# Side-chain replacements in a minibinder against a helix-turn-helix protein

The binder covered a surface of its target, a helix-turn-helix domain-containing protein, where an extended strand lay beside a patch of helices and loops. The strand offered backbone groups for hydrogen bonding, and the patch mixed hydrophobic and charged side chains.

Target sequence: MDTVGSRLRFRRKQKKLTQRDVAKWAGVSASAVTQWESDLTKLSGENLILVCKCLLCSPEWLVFGTGDIENGININLISAREVPLISWVQAGNWTEVIGNPSNELVKTTRKLSDSAFALRVKGDSMTSSLELSIPEGSIVIVEPEYGFVDQANGKIVVAQTVSGGEATLKKLAIDPPYSYLIPLNPAFKPIEVNQDTNLIGIVKQIIIDL

Starting minibinder, 68 residues: ERERARFREEGMVLDLRREDRVWRGEVTFRDRRTGAWRFLLLEYPAPPSVPRWAVARLVFRLARSLAQ

Computed backbone of the complex, before any changes:
Amino acid sequence: MDTVGSRLRFRRKQKKLTQRDVAKWAGVSASAVTQWESDLTKLSGENLILVCKCLLCSPEWLVFGTGDIENGININLISAREVPLISWVQAGNWTEVIGNPSNELVKTTRKLSDSAFALRVKGDSMTSSLELSIPEGSIVIVEPEYGFVDQANGKIVVAQTVSGGEATLKKLAIDPPYSYLIPLNPAFKPIEVNQDTNLIGIVKQIIIDL
Amino acid sequence: ERERARFREEGMVLDLRREDRVWRGEVTFRDRRTGAWRFLLLEYPAPPSVPRWAVARLVFRLARSLAQ
């Protein structure tokens, strides 16, 4: 087997699939598969990835004819989105923040609502030598569309503690009848949650540049 | 003992890192048709059956095709 097309045909037949079966999987016409197998057109791009998944074969083997048919290079295509990097004042007075052209954008692969945003950590209230530290300059990706507050228990959250003030970054601890916003840095004091506290969102991702 | 190799082509970067018994890498590109950012994530055994530059050529070819 000395061509991509010949290896494609061989593996397809080995898996007992028709050209139409492969075409359905890849979202192409049956003639496209025929042309690939005849080396009339080049199998590349997303089609190469989809065909390799359909035939349970390595792209390395299909393209180069080297390595094991099933043990080789695994290639996955992942979509990402961008969220706006906003200020702590904007986060504290959040309603529906939509990025504007002047906002820096932060890329993420996390599944997030359209209302998600990013913040840059300032200060050392979340800096710790213990299990988790969020140092100054880190980026946090925040999801404001959370379901129930109890889902945030034990999580890093963005909250506003003074009406009209800036948001802050803390760990939420729910210990009925009380709840607390706890800094990871023990040199800082916890804040008791009260009726003025507004839970802005849950941190879903922390990005630390070293 | 962490081995690394870096490859560049037309504004794209592939940074290959050995993590125990596998090589891992990533290329970020923009899908021109949808405007979405996309990632090609790859993983393959150490030792590899092909040179790392051949892996980079394959991955950049895929990324260019997807970016158009």
């Amino acid at each position: 087997m000395d061509t991509v097309g010949s290896r494609l045909r061989f593996r397809r037949k080995q898996k007992k699939l028709t050209q139409r079966d492969v075409a359905k999987w890849a979202g192409v016409s049956a003639s496209a598969v025929t042309q690939w197998e005849s080396d009339l057109t080049k199998l590349s791009g997303e089609n190469l990835i989809l065909v390799c998944k359909c035939l349970l074969c390595s792209p390395e083997w299909l393209v180069f004819g080297t390595g094991d048919i099933e043990n080789g290079i695994n290639i996955n295509l992942i979509s990402a989105r961008e969220v706006p990097l906003i200020s702590w004042v904007q986060a504290g007075n959040w309603t529906e923040v939509i990025g504007n052209p002047s906002n820096e954008l932060v890329k993420t692969t996390r599944k997030l609502s359209d209302s998600a945003f990013a913040l840059r950590v300032k200060g050392d209230s979340m800096t710790s030598s213990l299990e988790l530290s969020i140092p100054e300059g880190s980026i946090v990706i925040v999801e404001p569309e959370y379901g129930f507050v109890d889902q945030a228990n034990g999580k890093i959250v963005v909250a506003q503690t003074v009406s009209g003030g800036e948001a802050t970054l803390k760990k939420l601890a729910i210990d009925p009848p009380y709840s607390y916003l706890i800094p990871l840095n023990p040199a800082f004091k916890p804040i008791e949650v009260n009726q003025d506290t507004n839970l802005i969102g849950i941190v879903k991702q922390i990005i630390i540049d070293l | 003992e962490r081995e690394r190799a870096r490859f560049r082509e037309e504004g794209m970067v592939l940074d290959l890192r050995r993590e125990d018994r596998v090589w891992r890498g990533e290329v970020t590109f923009r899908d021109r048709r949808t405007g979405a950012w996309r990632f090609l994530l790859l993983e393959y055994p150490a030792p590899p059956s092909v040179p790392r530059w051949a892996v980079a050529r394959l991955v950049f070819r895929l990324a260019r095709s997807l970016a158009q």

The binder's fourth strand, W37 to Y44, paired with target residues N74 to A80, while its helix set L58, L62 and L66 against the adjoining surface. All structures and outcomes here were computed from predicted interfaces, not measured. Each round altered the current lead, initially the starting design, and only replacements that came out ahead were kept.

## Round 1: E43R

Binder E43, in the pairing strand, made a backbone hydrogen bond with target N74. Arginine came out level in the prediction. The bond persisted despite the charge reversal, suggesting that this position worked through its backbone.

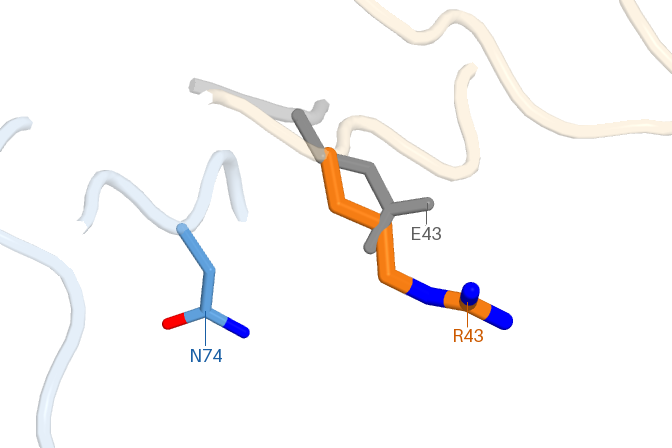
E43R beside target N74, with the old side chain gray, the new one orange and the target blue. Dashes in these pictures mark polar contacts in a single prediction; the text follows the consensus of the predictions, so the two can differ.

## Round 2: L42N

The neighboring binder residue, L42, rested against target I73. With asparagine, the design came out behind in the prediction. It could not be placed reliably, but a polar amide was probably a poor partner for isoleucine.

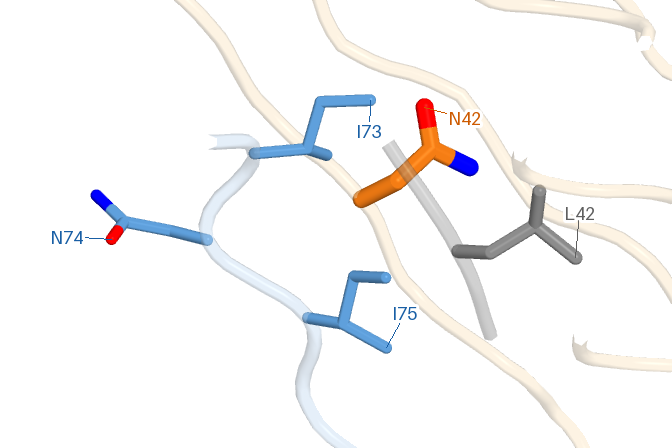
L42N with target I73, N74 and I75.

## Round 3: L66S

Near the end of the binder helix, L66 touched target G45, E46 and L77. The prediction put serine behind the current lead. The pose was uncertain, although a small polar residue would plausibly leave target L77 less covered.

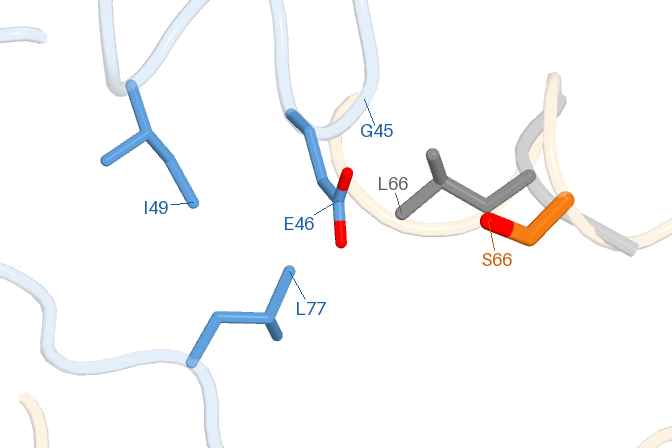
L66S with target G45, E46, I49 and L77.

## Round 4: L40F

L40, midway along the binder's pairing strand, lay against target I75 and L77. Phenylalanine finished about even. It kept both partners, but the pose shifted and binder W37 lost its backbone bond to target A80, so the ring seemed to fit without net benefit.

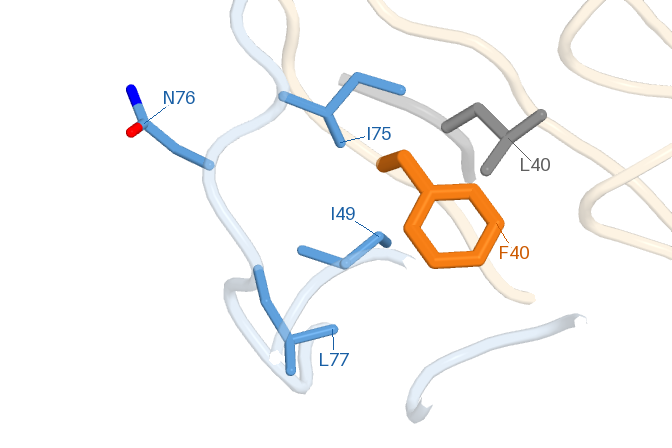
L40F with target I49, I75, N76 and L77.

## Round 5: R38H

On the same strand, binder R38 formed a salt bridge with target E46 and touched target L77. Histidine came out ahead in the prediction and entered the current lead. It gave up the salt bridge, stayed against L77 and hydrogen-bonded to target S79. A ring may have suited this stretch better than a long, flexible cation, though helix contacts also changed.

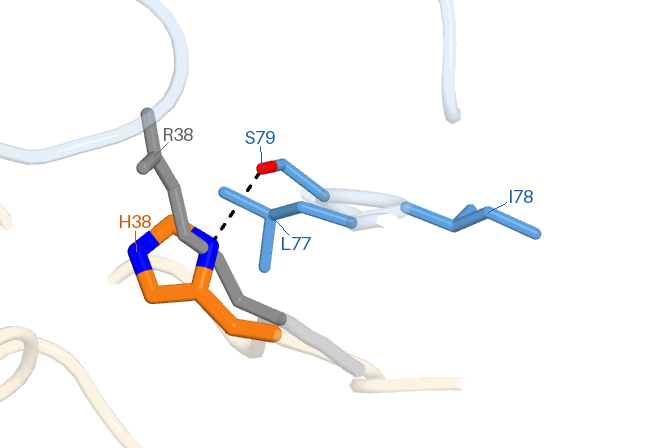
R38H with target L77, I78 and S79, the old binder laid onto the new pose.

## Round 6: L42H

In the new lead, binder L42 only grazed target I73, N74 and I75. Histidine came out far behind in the prediction. No dependable pose emerged to explain the size of the drop, but a rigid, polar ring may have disturbed the strand pairing.

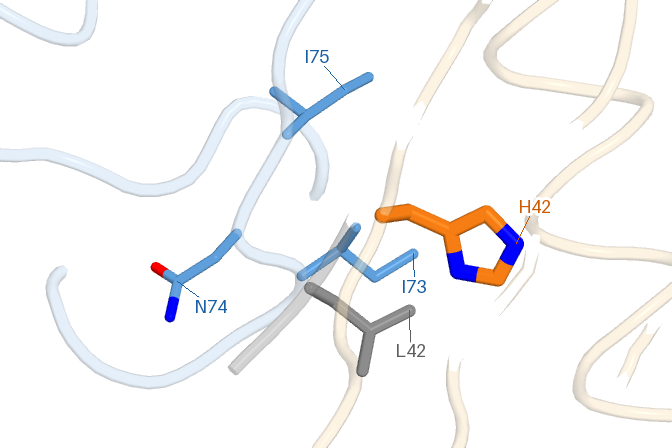
L42H with target I73, N74 and I75.

## Round 7: R61A

R61, on the binder helix, leaned against target F64. Alanine fell behind in the prediction. It held no consistent target contact, probably because a methyl group could not reach the ring as arginine had.

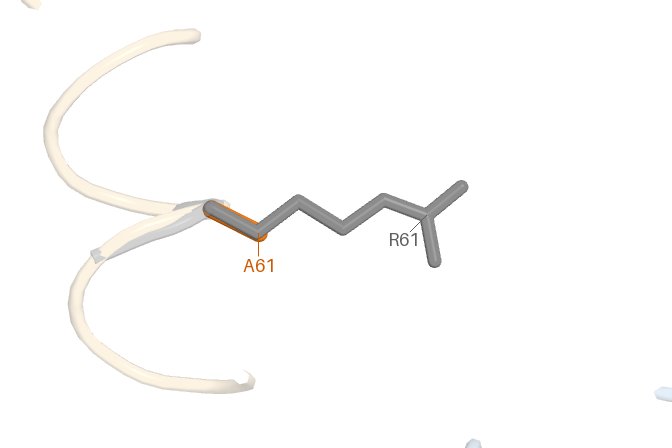
R61A, the old binder laid onto the new pose, with no target residue near enough to draw.

## Round 8: R61V

Valine next replaced binder R61, the same neighbor of target F64. This variant also came out behind. Valine made no lasting contact either, and besides being short, it branches at the beta carbon, which tends to disfavor helices.

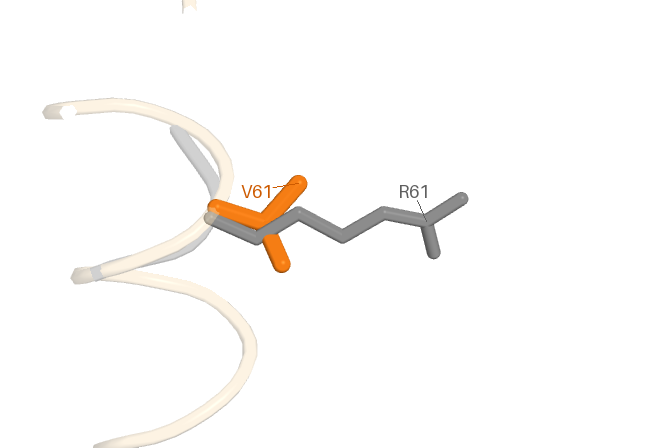
R61V, the old binder laid onto the new pose, with no target residue in drawing range.

## Round 9: F39L

Binder strand residue F39 met target I78 through both a backbone hydrogen bond and nonpolar contact. Leucine came out ahead in the prediction and was carried forward with H38. Both interactions remained, while binder F29, L40 and Y44 gained contact with target L77, I75 and G72, respectively. The smaller side chain may have let the strands settle together, although binder H38 left target L77 and binder V55 left target I73.

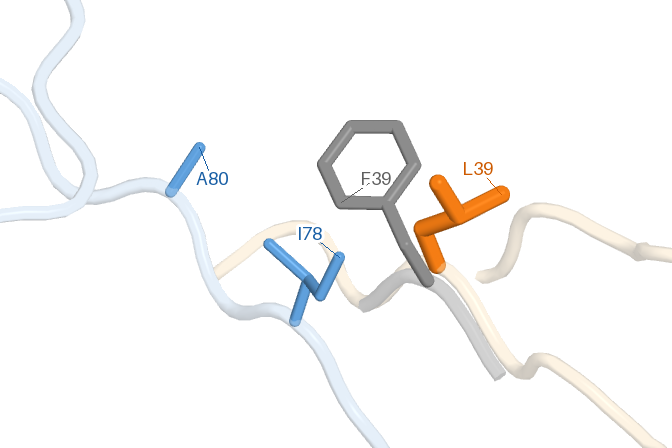
F39L with target I78 and A80.

## Round 10: S65W

S65, in the binder helix, made only a backbone hydrogen bond to target K42. The prediction placed tryptophan ahead, and it joined the current lead. W65 kept that bond, nestled against target V4, K42 and V63, and added hydrogen bonds to target S44 and the backbone of target L43. The indole, a broad nonpolar ring with an NH donor, apparently filled space that serine had left empty.

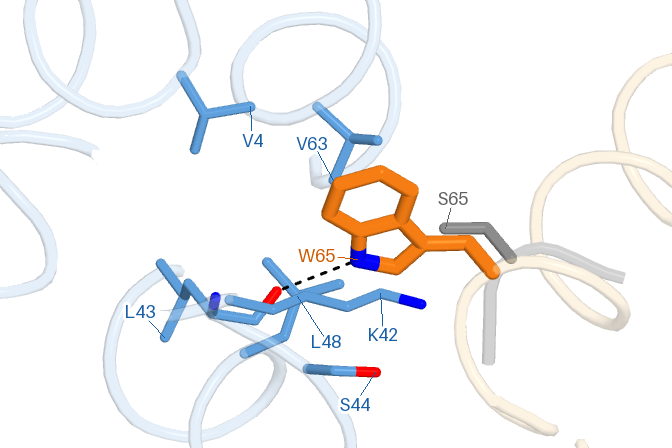
S65W with target V4, K42, L43, S44, L48 and V63.

## Round 11: L58A

Earlier in the helix, binder L58 contacted target E60, F64 and I73. Alanine came out behind in the prediction. Of those partners it retained only E60, suggesting that leucine's reach to the hydrophobic pair mattered.

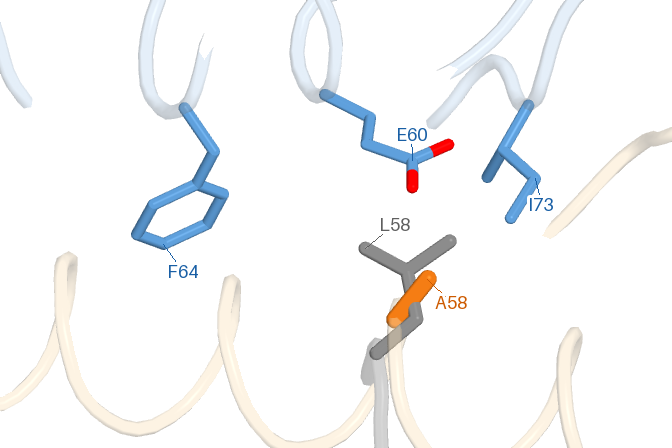
L58A with target E60, F64 and I73.

## Round 12: H38Y

Binder strand residue H38 was hydrogen-bonded to target S79. Tyrosine came out level, so histidine stayed. The new ring rested against S79 without that bond, hinting that either ring could serve, though new contacts from binder W37 to target E82 and K107 may have compensated.

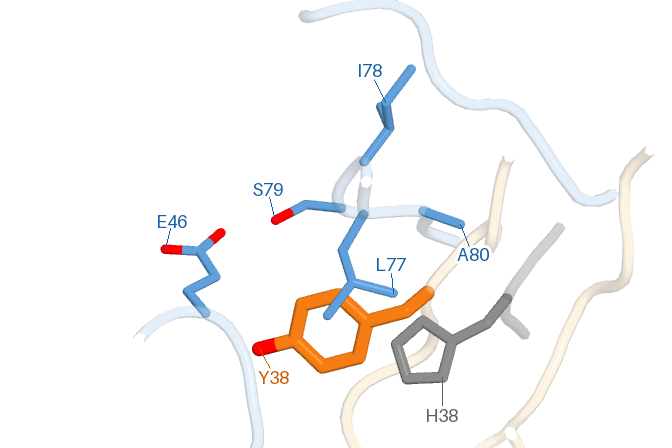
H38Y with target E46 and L77 through A80.

## Round 13: L42M

In the current lead, binder L42 sat against target I73. The prediction scarcely separated methionine from leucine. The contact survived, consistent with a preference here for a nonpolar side chain of about this size.

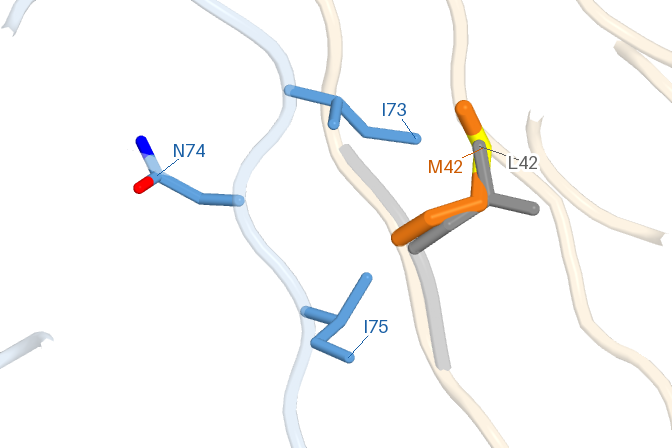
L42M with target I73, N74 and I75.

## Round 14: E43R

Binder E43, still paired with target N74, was again replaced by arginine. The two designs finished even. The backbone bond was unchanged, and charge again appeared unimportant.

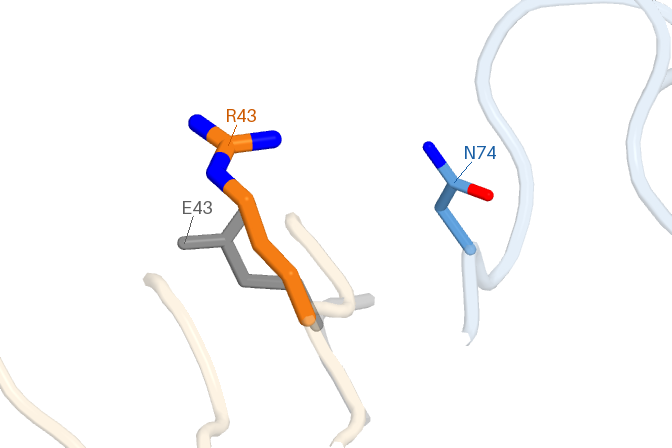
E43R with target N74.

## Round 15: R61E

Glutamate reversed the charge of binder helix residue R61, which lay against target F64. It came out level in the prediction, and arginine remained. Unlike alanine and valine, glutamate still touched F64, so reach probably counted for more than charge.

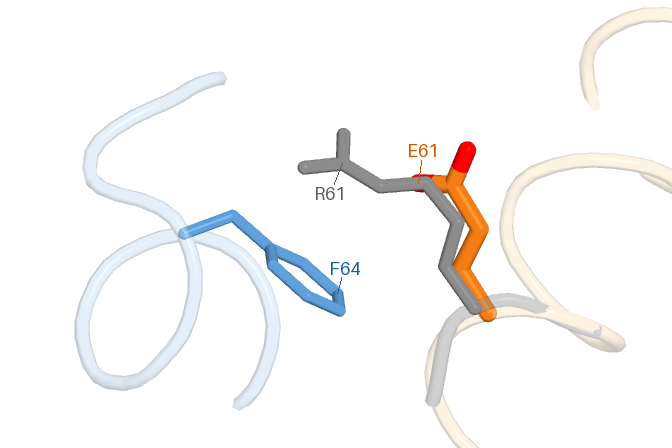
R61E with target F64.

## Round 16: L58M

Methionine replaced binder L58, which spanned target E60, F64 and I73 from the helix. The variant came out behind in the prediction. It kept E60 and I73 but lost F64, and binder L66 lost target G45. Alanine had shared both losses, suggesting that leucine's branched shape fitted this site particularly well.

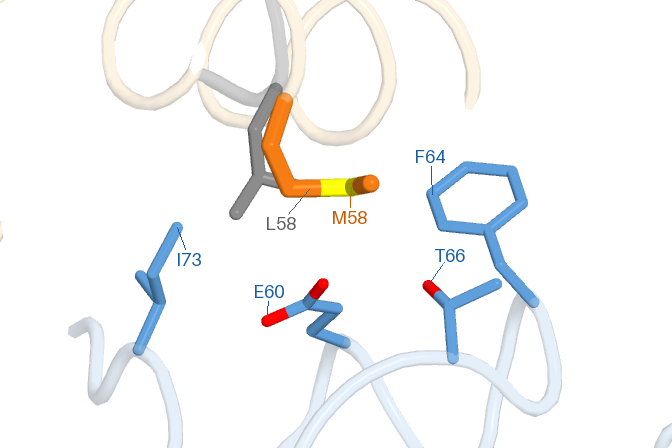
L58M with target E60, F64, T66 and I73.

## The design with R38H, F39L and S65W

The best design carried these three replacements and came out far ahead of the start, with a confidently predicted interface.

Final sequence: ERERARFREEGMVLDLRREDRVWRGEVTFRDRRTGAWHLLLLEYPAPPSVPRWAVARLVFRLARWLAQ

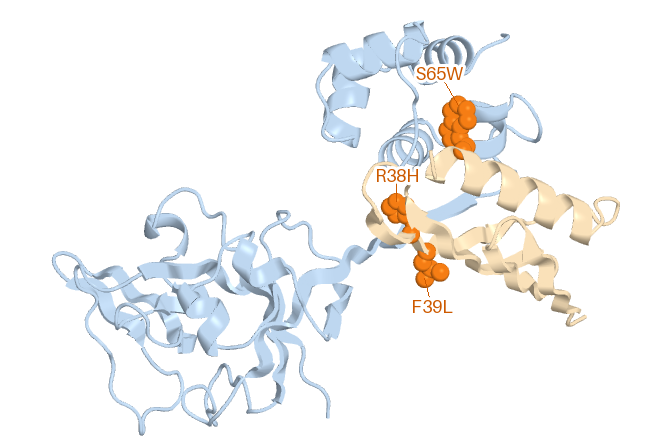
The final complex, target pale blue and binder pale orange, with the R38H, F39L and S65W side chains as orange spheres.

## What this target wants from a binder

The predictions favored a binder strand whose backbone at positions 37, 39, 41 and 43 paired with target A80, I78, N76 and N74. Along it, they preferred histidine or tyrosine at 38 beside target S79, leucine over phenylalanine at 39, and leucine or methionine at 42 against target I73. Position 40 accepted leucine or phenylalanine, and 43 accepted either charge.

On the binder helix, they favored leucine at 58 and a side chain at 61 long enough to reach target F64, both near L62, which was never varied. They also favored tryptophan at 65 against target V4, K42 and V63, and leucine at 66 by target L77. For predicted binding, the choices to avoid were polar residues at 42, especially histidine, along with alanine or methionine at 58, short side chains at 61 and serine at 66.